Q: The target is ribosome-binding factor A from an unclassified Helicobacter.

Target sequence: MQKNEIIKQKQEAFLQESLSLALASLSDIRINSLTITKVEVSRGKQDVKIYLDKLGIDNEREVLDALKRARNILKEYILNVTGWYAPPKLNFIIDDGLEAQNRLDEIFKQIHKDEKKD

Starting minibinder: SFRRDLRYARLLARHLREHPNRMVFAGSLIENLQSNADALEDPDEARELREAVREARRVYEEARQ

Predicted starting complex, target first:
Amino acid sequence: MQKNEIIKQKQEAFLQESLSLALASLSDIRINSLTITKVEVSRGKQDVKIYLDKLGIDNEREVLDALKRARNILKEYILNVTGWYAPPKLNFIIDDGLEAQNRLDEIFKQIHKDEKKD
Amino acid sequence: SFRRDLRYARLLARHLREHPNRMVFAGSLIENLQSNADALEDPDEARELREAVREARRVYEEARQ
């Protein structure tokens, strides 16, 4: 793993942790229980992608709207904890990883049923 | 929920040990978690969460010195 990749991964892990705690500190119950699964920082730090676990999100539009209203607070928190010169653009992405895993689980269940037909 | 709050209390304590100058919202999170612990009906869960919050508060106060 190259040195620049290690630094980037440490920063992304730090931001995942910091943003998770920042969300938990908010009073808005629509967003203060969200689970962040991944944070990606663009080269040059202009954009931060925040991936949210789809489990625990009942109304995606409502959650994304609440996050939009909290965006400026979260940008200020990022500036405070990182010391960056300018706030990044925040992009919230609902992570479908569990849905992909569920599809694999259904495939394995079908294979298992076929084995029992004998 | 209790399990989520316990995770956050422990994560906060670890985060503050590693980054003592980088947690501007730690005080409000500690108070939120304390309030949630005080609202728990299960006494074993309330005790466990209060213990985790107490540790996070201790680390937070040390970081501020």

All structures and outcomes here come from computation, with no experimental measurement behind them.

What do R22M and S28L do to the binder?

A: The mutant is about level with the start by the score. R22, in the binder's loop, rests against target V81, whereas methionine finds no lasting partner. Position 28 in helix 2 only grazes target S25 with either side chain, and binder H15 gains contact with target S18. The start remains the working design.

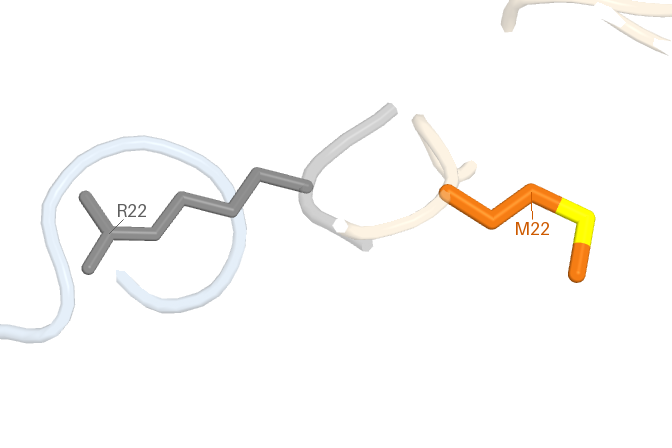
R22M, with the old binder laid onto the new pose; close-ups show old side chains in gray, new ones in orange and target residues in blue, though none is near enough here. Each close-up shows one of several predicted models, with close polar atoms joined by dashes; the text counts only contacts that most of the models share.

Q: What about L11F with L29Y?

A: That pair underperforms in silico. Binder L11 in helix 1 lies against target E17 and L21, and L29 in helix 2 against target L21, A24 and S25. The mutant cannot be placed reliably, so crowding by the larger rings is only a possible explanation.

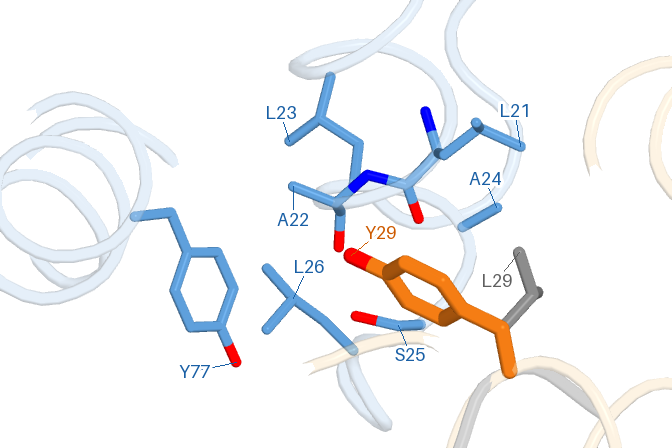
L29Y, overlaid on the earlier pose, near target L21, A24 and S25.

Q: And F25Y with L29R?

A: It is predicted to bind worse. Binder F25 in helix 2 meets target L21, A22, S25 and Y77. Adding a hydroxyl and a charge may suit this largely nonpolar patch poorly, though no dependable pose emerges to show it.

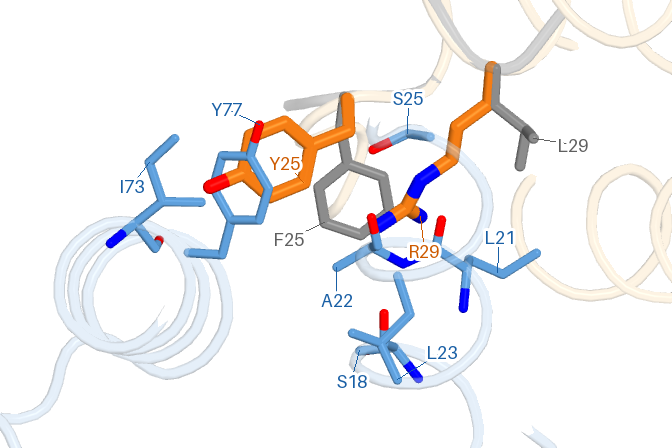
F25Y and L29R, overlaid on the earlier pose, near target L21, A22, S25 and Y77.

Q: How do R22K and F25L fare?

A: They make little difference in silico. Lysine keeps the contact with target V81 and adds a hydrogen bond to the backbone of N80. The smaller leucine retains target A22 and S25 but loses L21 and Y77, while binder R4 gains a hydrogen bond to the target's S33 backbone. Gains may offset losses, and neither substitution is kept.

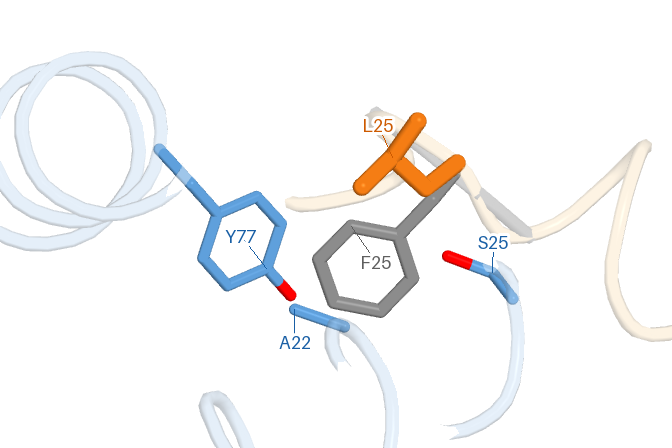
F25L, with the old binder laid onto the new pose, beside target A22, S25 and Y77.

Q: What happens with F25W and L29S?

A: This mutant is inferior by the score, and its position on the target is uncertain. Both original residues cover target L21 and S25. Tryptophan may fit awkwardly there, while serine offers much less nonpolar surface than leucine.

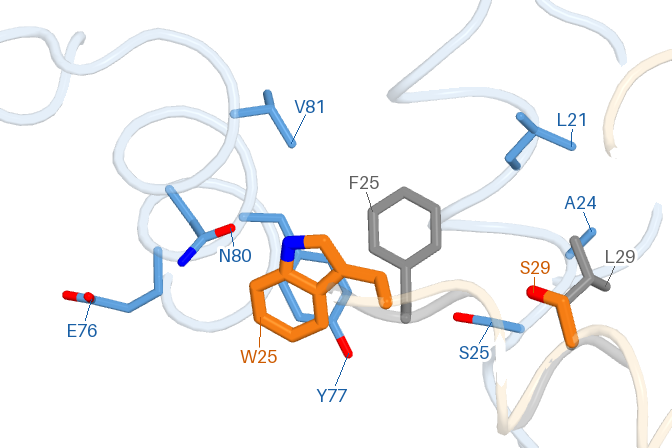
F25W and L29S, overlaid on the earlier pose, near target L21, A24, S25 and Y77.

Q: What about R14F with L29F?

A: Predicted binding is worse. R14F removes the charge that lets helix 1 form a salt bridge with target E17, and L29F enlarges the side chain that faced target L21, A24 and S25. Either could be responsible, and the new contacts are unresolved.

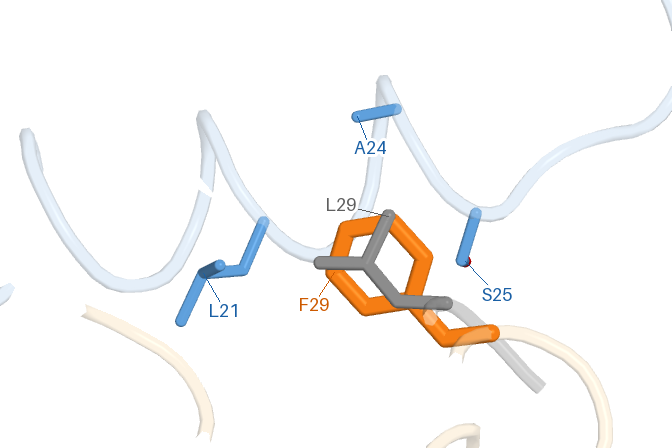
L29F with target L21, A24 and S25.

Q: And if L29F comes with H15A?

A: It also underperforms in silico, with no reliable placement. Binder H15 in helix 1 touches target F14 and L21 and hydrogen-bonds to E17. Alanine cannot make that side-chain bond, but its effect cannot be separated from that of L29F.

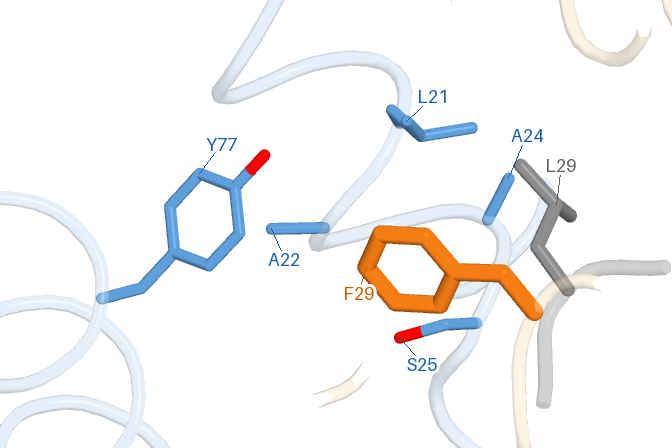
L29F with target L21, A22, A24, S25 and Y77.

Q: How about R4L and L29M?

A: The pair is inferior by the score. Binder R4 in helix 1 hydrogen-bonds to the backbone of target N32 and leans on S33. Leucine lacks that donor group, and flexible methionine may replace branched L29 imperfectly. The modelled pose is too uncertain to test either idea.

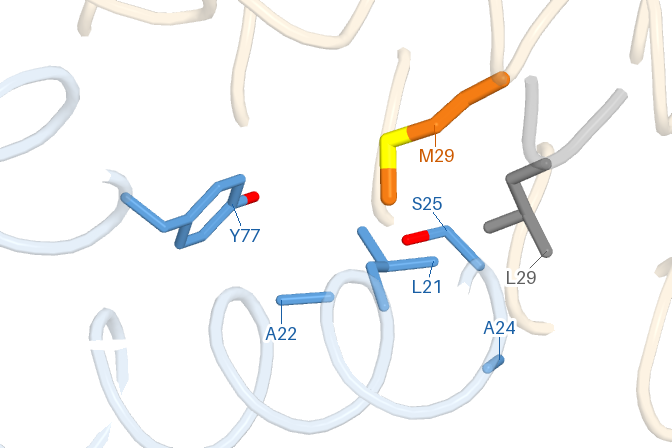
L29M with target L21, A22, A24, S25 and Y77.

Q: What do R4F and F25L give?

A: They give a mutant predicted to bind worse, with no clear binding arrangement. Since F25L is tolerated alongside R22K, suspicion falls on losing the arginine's hydrogen bond to the target loop. However, the lysine may have been compensating in that earlier pair.

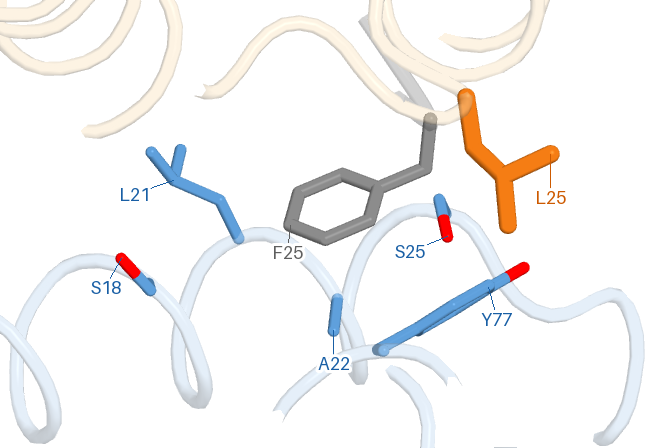
F25L, overlaid on the earlier pose, near target L21, A22, S25 and Y77.

Q: And L12R with L29K?

A: In silico, it underperforms. Binder L12 in helix 1 brushes target L21, and L29 sits against the same residue. Two positive charges near that hydrophobic side chain are plausibly costly, although their actual contacts cannot be assigned.

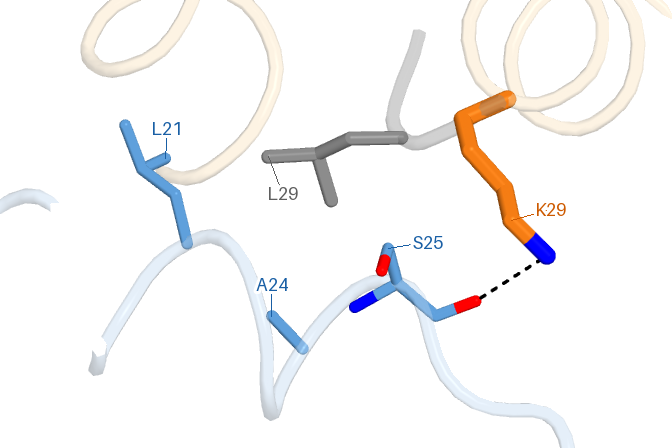
L29K with target L21, A24 and S25.

Q: What about R22K with S28P?

A: This mutant is superior by the score and becomes the working design. Lysine rests on target V81 as arginine did, and proline, like serine, only skims target S25. These contacts do not explain the gain. Proline might favor a useful backbone shape in helix 2, but no mutant tests it alone.

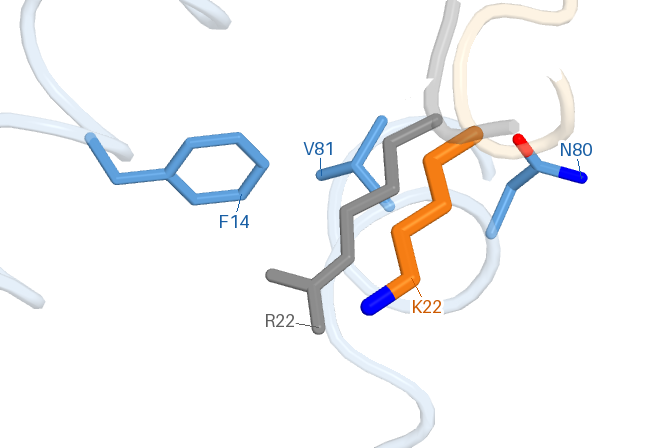
R22K with target F14, N80 and V81.

Q: On that background, what do N21D and M23F do?

A: They underperform the working design in silico. In the binder's loop, N21 lightly touches target N80, and M23 grazes target L21 and N80. Neither replacement holds a stable contact. Binder Y8 also loses target S20 and binder F25 loses target S18, suggesting that the disturbance spreads beyond the loop.

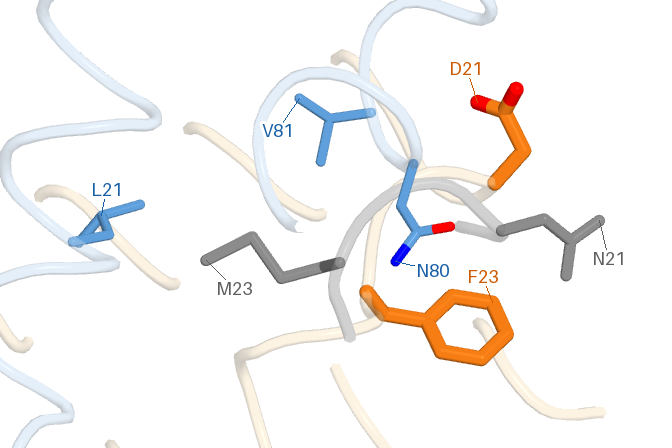
N21D and M23F with target L21, N80 and V81.

Q: And M23F with R7K?

A: That combination is predicted to bind worse. Position 7 in helix 1 has no consistent target contact before or after. F23 now settles against target L21 and Y77, while binder F25 trades target S18 and L21 for S25 and I73. Binder N32 loses its hydrogen bond to the target's A24 backbone. The two rings may be competing for one patch.

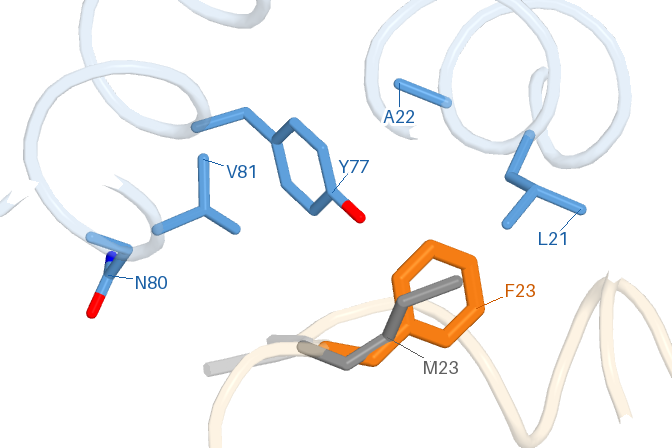
M23F with target L21, A22, Y77, N80 and V81.

Q: How do H19Y and L29H fare?

A: They are far inferior by the score. H19 in the binder's loop lies against target F14, where tyrosine would need more room, and histidine at 29 would bring a polar ring to target L21 and A24. Both explanations are tentative, as the mutant has no trustworthy pose.

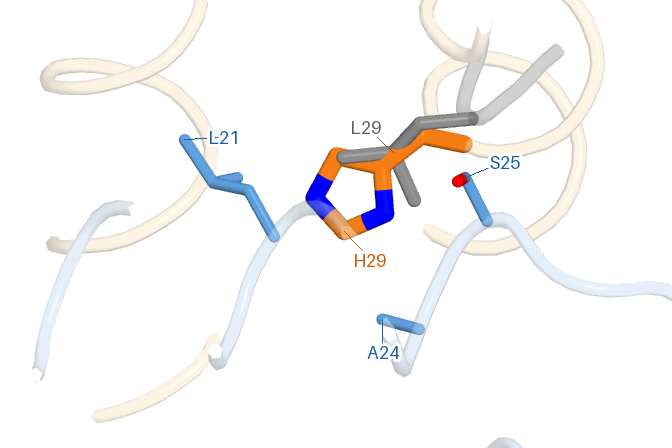
L29H with target L21, A24 and S25.

Q: What about R4K with P28T?

A: The mutant underperforms in silico and cannot be positioned with confidence. In the working design, R4 touches target S33 and hydrogen-bonds to the backbone of L34, which the shorter lysine may struggle to reach. P28 hardly meets target S25, so any cost of threonine may lie in backbone shape.

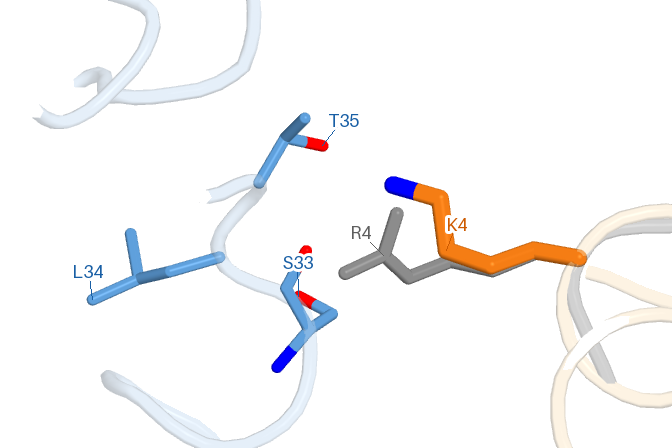
R4K, overlaid on the earlier pose, near target S33, L34 and T35.

Q: And K22E with F25L?

A: Predicted binding is much worse, and the new contacts are uncertain. The substitutions reverse the charge beside target V81 and remove the ring that covers target S18, L21, A22 and Y77. The earlier tolerance of F25L with lysine at 22 points toward glutamate, though that mutant lacks P28.

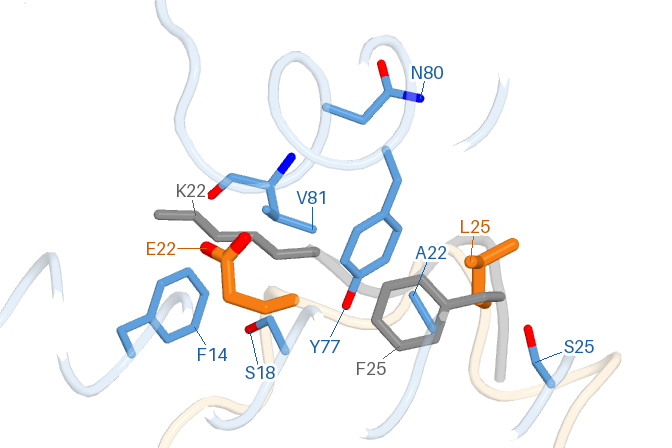
K22E and F25L near target S18, A22, Y77 and V81.

Q: What happens with F25G and N32R?

A: The mutant is predicted to bind about as well as the working design, which stays unchanged. Glycine gives up the ring's packing and merely grazes target S25. Binder N32 in helix 2 hydrogen-bonds to the target backbone at A24, S25 and L26; arginine keeps A24 and reaches the target's own N32.

Binder Y8 and V24 gain hydrogen bonds to target L34 and Y77, respectively, while packing is lost between binder Y8, V24 and L29 and target S20, N80 and L21. New polar contacts may balance the lost packing.

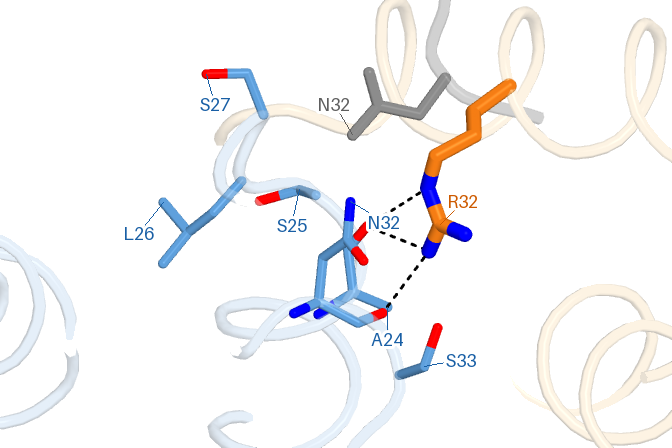
Binder N32R near target A24, S25, L26 and N32.

Q: How about H15L with M23F?

A: It outperforms the working design by a wide margin in silico, and both substitutions are kept. H15 packs against target F14, E17 and L21 and hydrogen-bonds to E17, whereas leucine only brushes them. F23 exchanges methionine's slight contacts for packing on target F14 and V81, and its backbone hydrogen-bonds to target N80. Binder Y8 gains target L21, and F25 trades target S18 for S25.

Since both M23F mutants that retain H15 underperform, leucine may make room for the ring beside target F14. That is an inference, and the credit belongs to the pair.

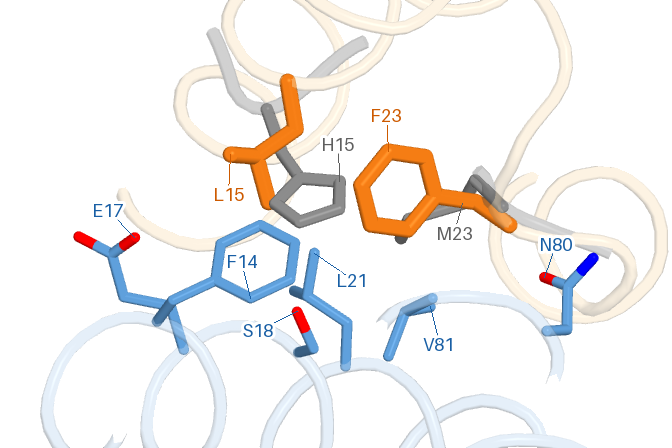
H15L and M23F near target F14, E17, L21, N80 and V81.

Q: Which design is best overall?

A: The one carrying H15L, R22K, M23F and S28P, which is far superior to the start by the score and has a confidently predicted interface.

Its sequence is: SFRRDLRYARLLARLLREHPNKFVFAGPLIENLQSNADALEDPDEARELREAVREARRVYEEARQ

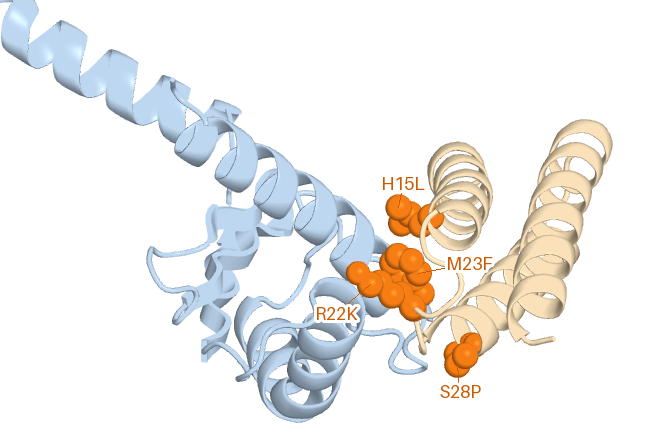
The whole final complex, with the target in pale blue, the binder in pale orange and side chains that differ from the start as orange spheres.

Q: What does this target want from a binder?

A: The predictions favor hydrophobic cover around target L21, supplied by binder Y8, L11, L12, F25 and L29. In the binder's loop, they favor V24 against target Y77 and N80, and an aromatic F23 against target F14 and V81 when paired with leucine at 15. Lysine at 22, beside target V81, is favored together with proline at 28.

Polar contacts surround this core. Binder R4 hydrogen-bonds to the target loop at S33, R14 forms a salt bridge with target E17, and binder N32 bonds to the target backbone from A24 to L26.

The predictions argue most consistently against replacing L29: every mutant that does so underperforms, although each carries a second substitution. With the same caveat, they disfavor losing R4 or R14, or putting a negative charge at 21 or 22. Replacing F25 breaks even only where new hydrogen bonds appear, so phenylalanine remains the best-supported choice there.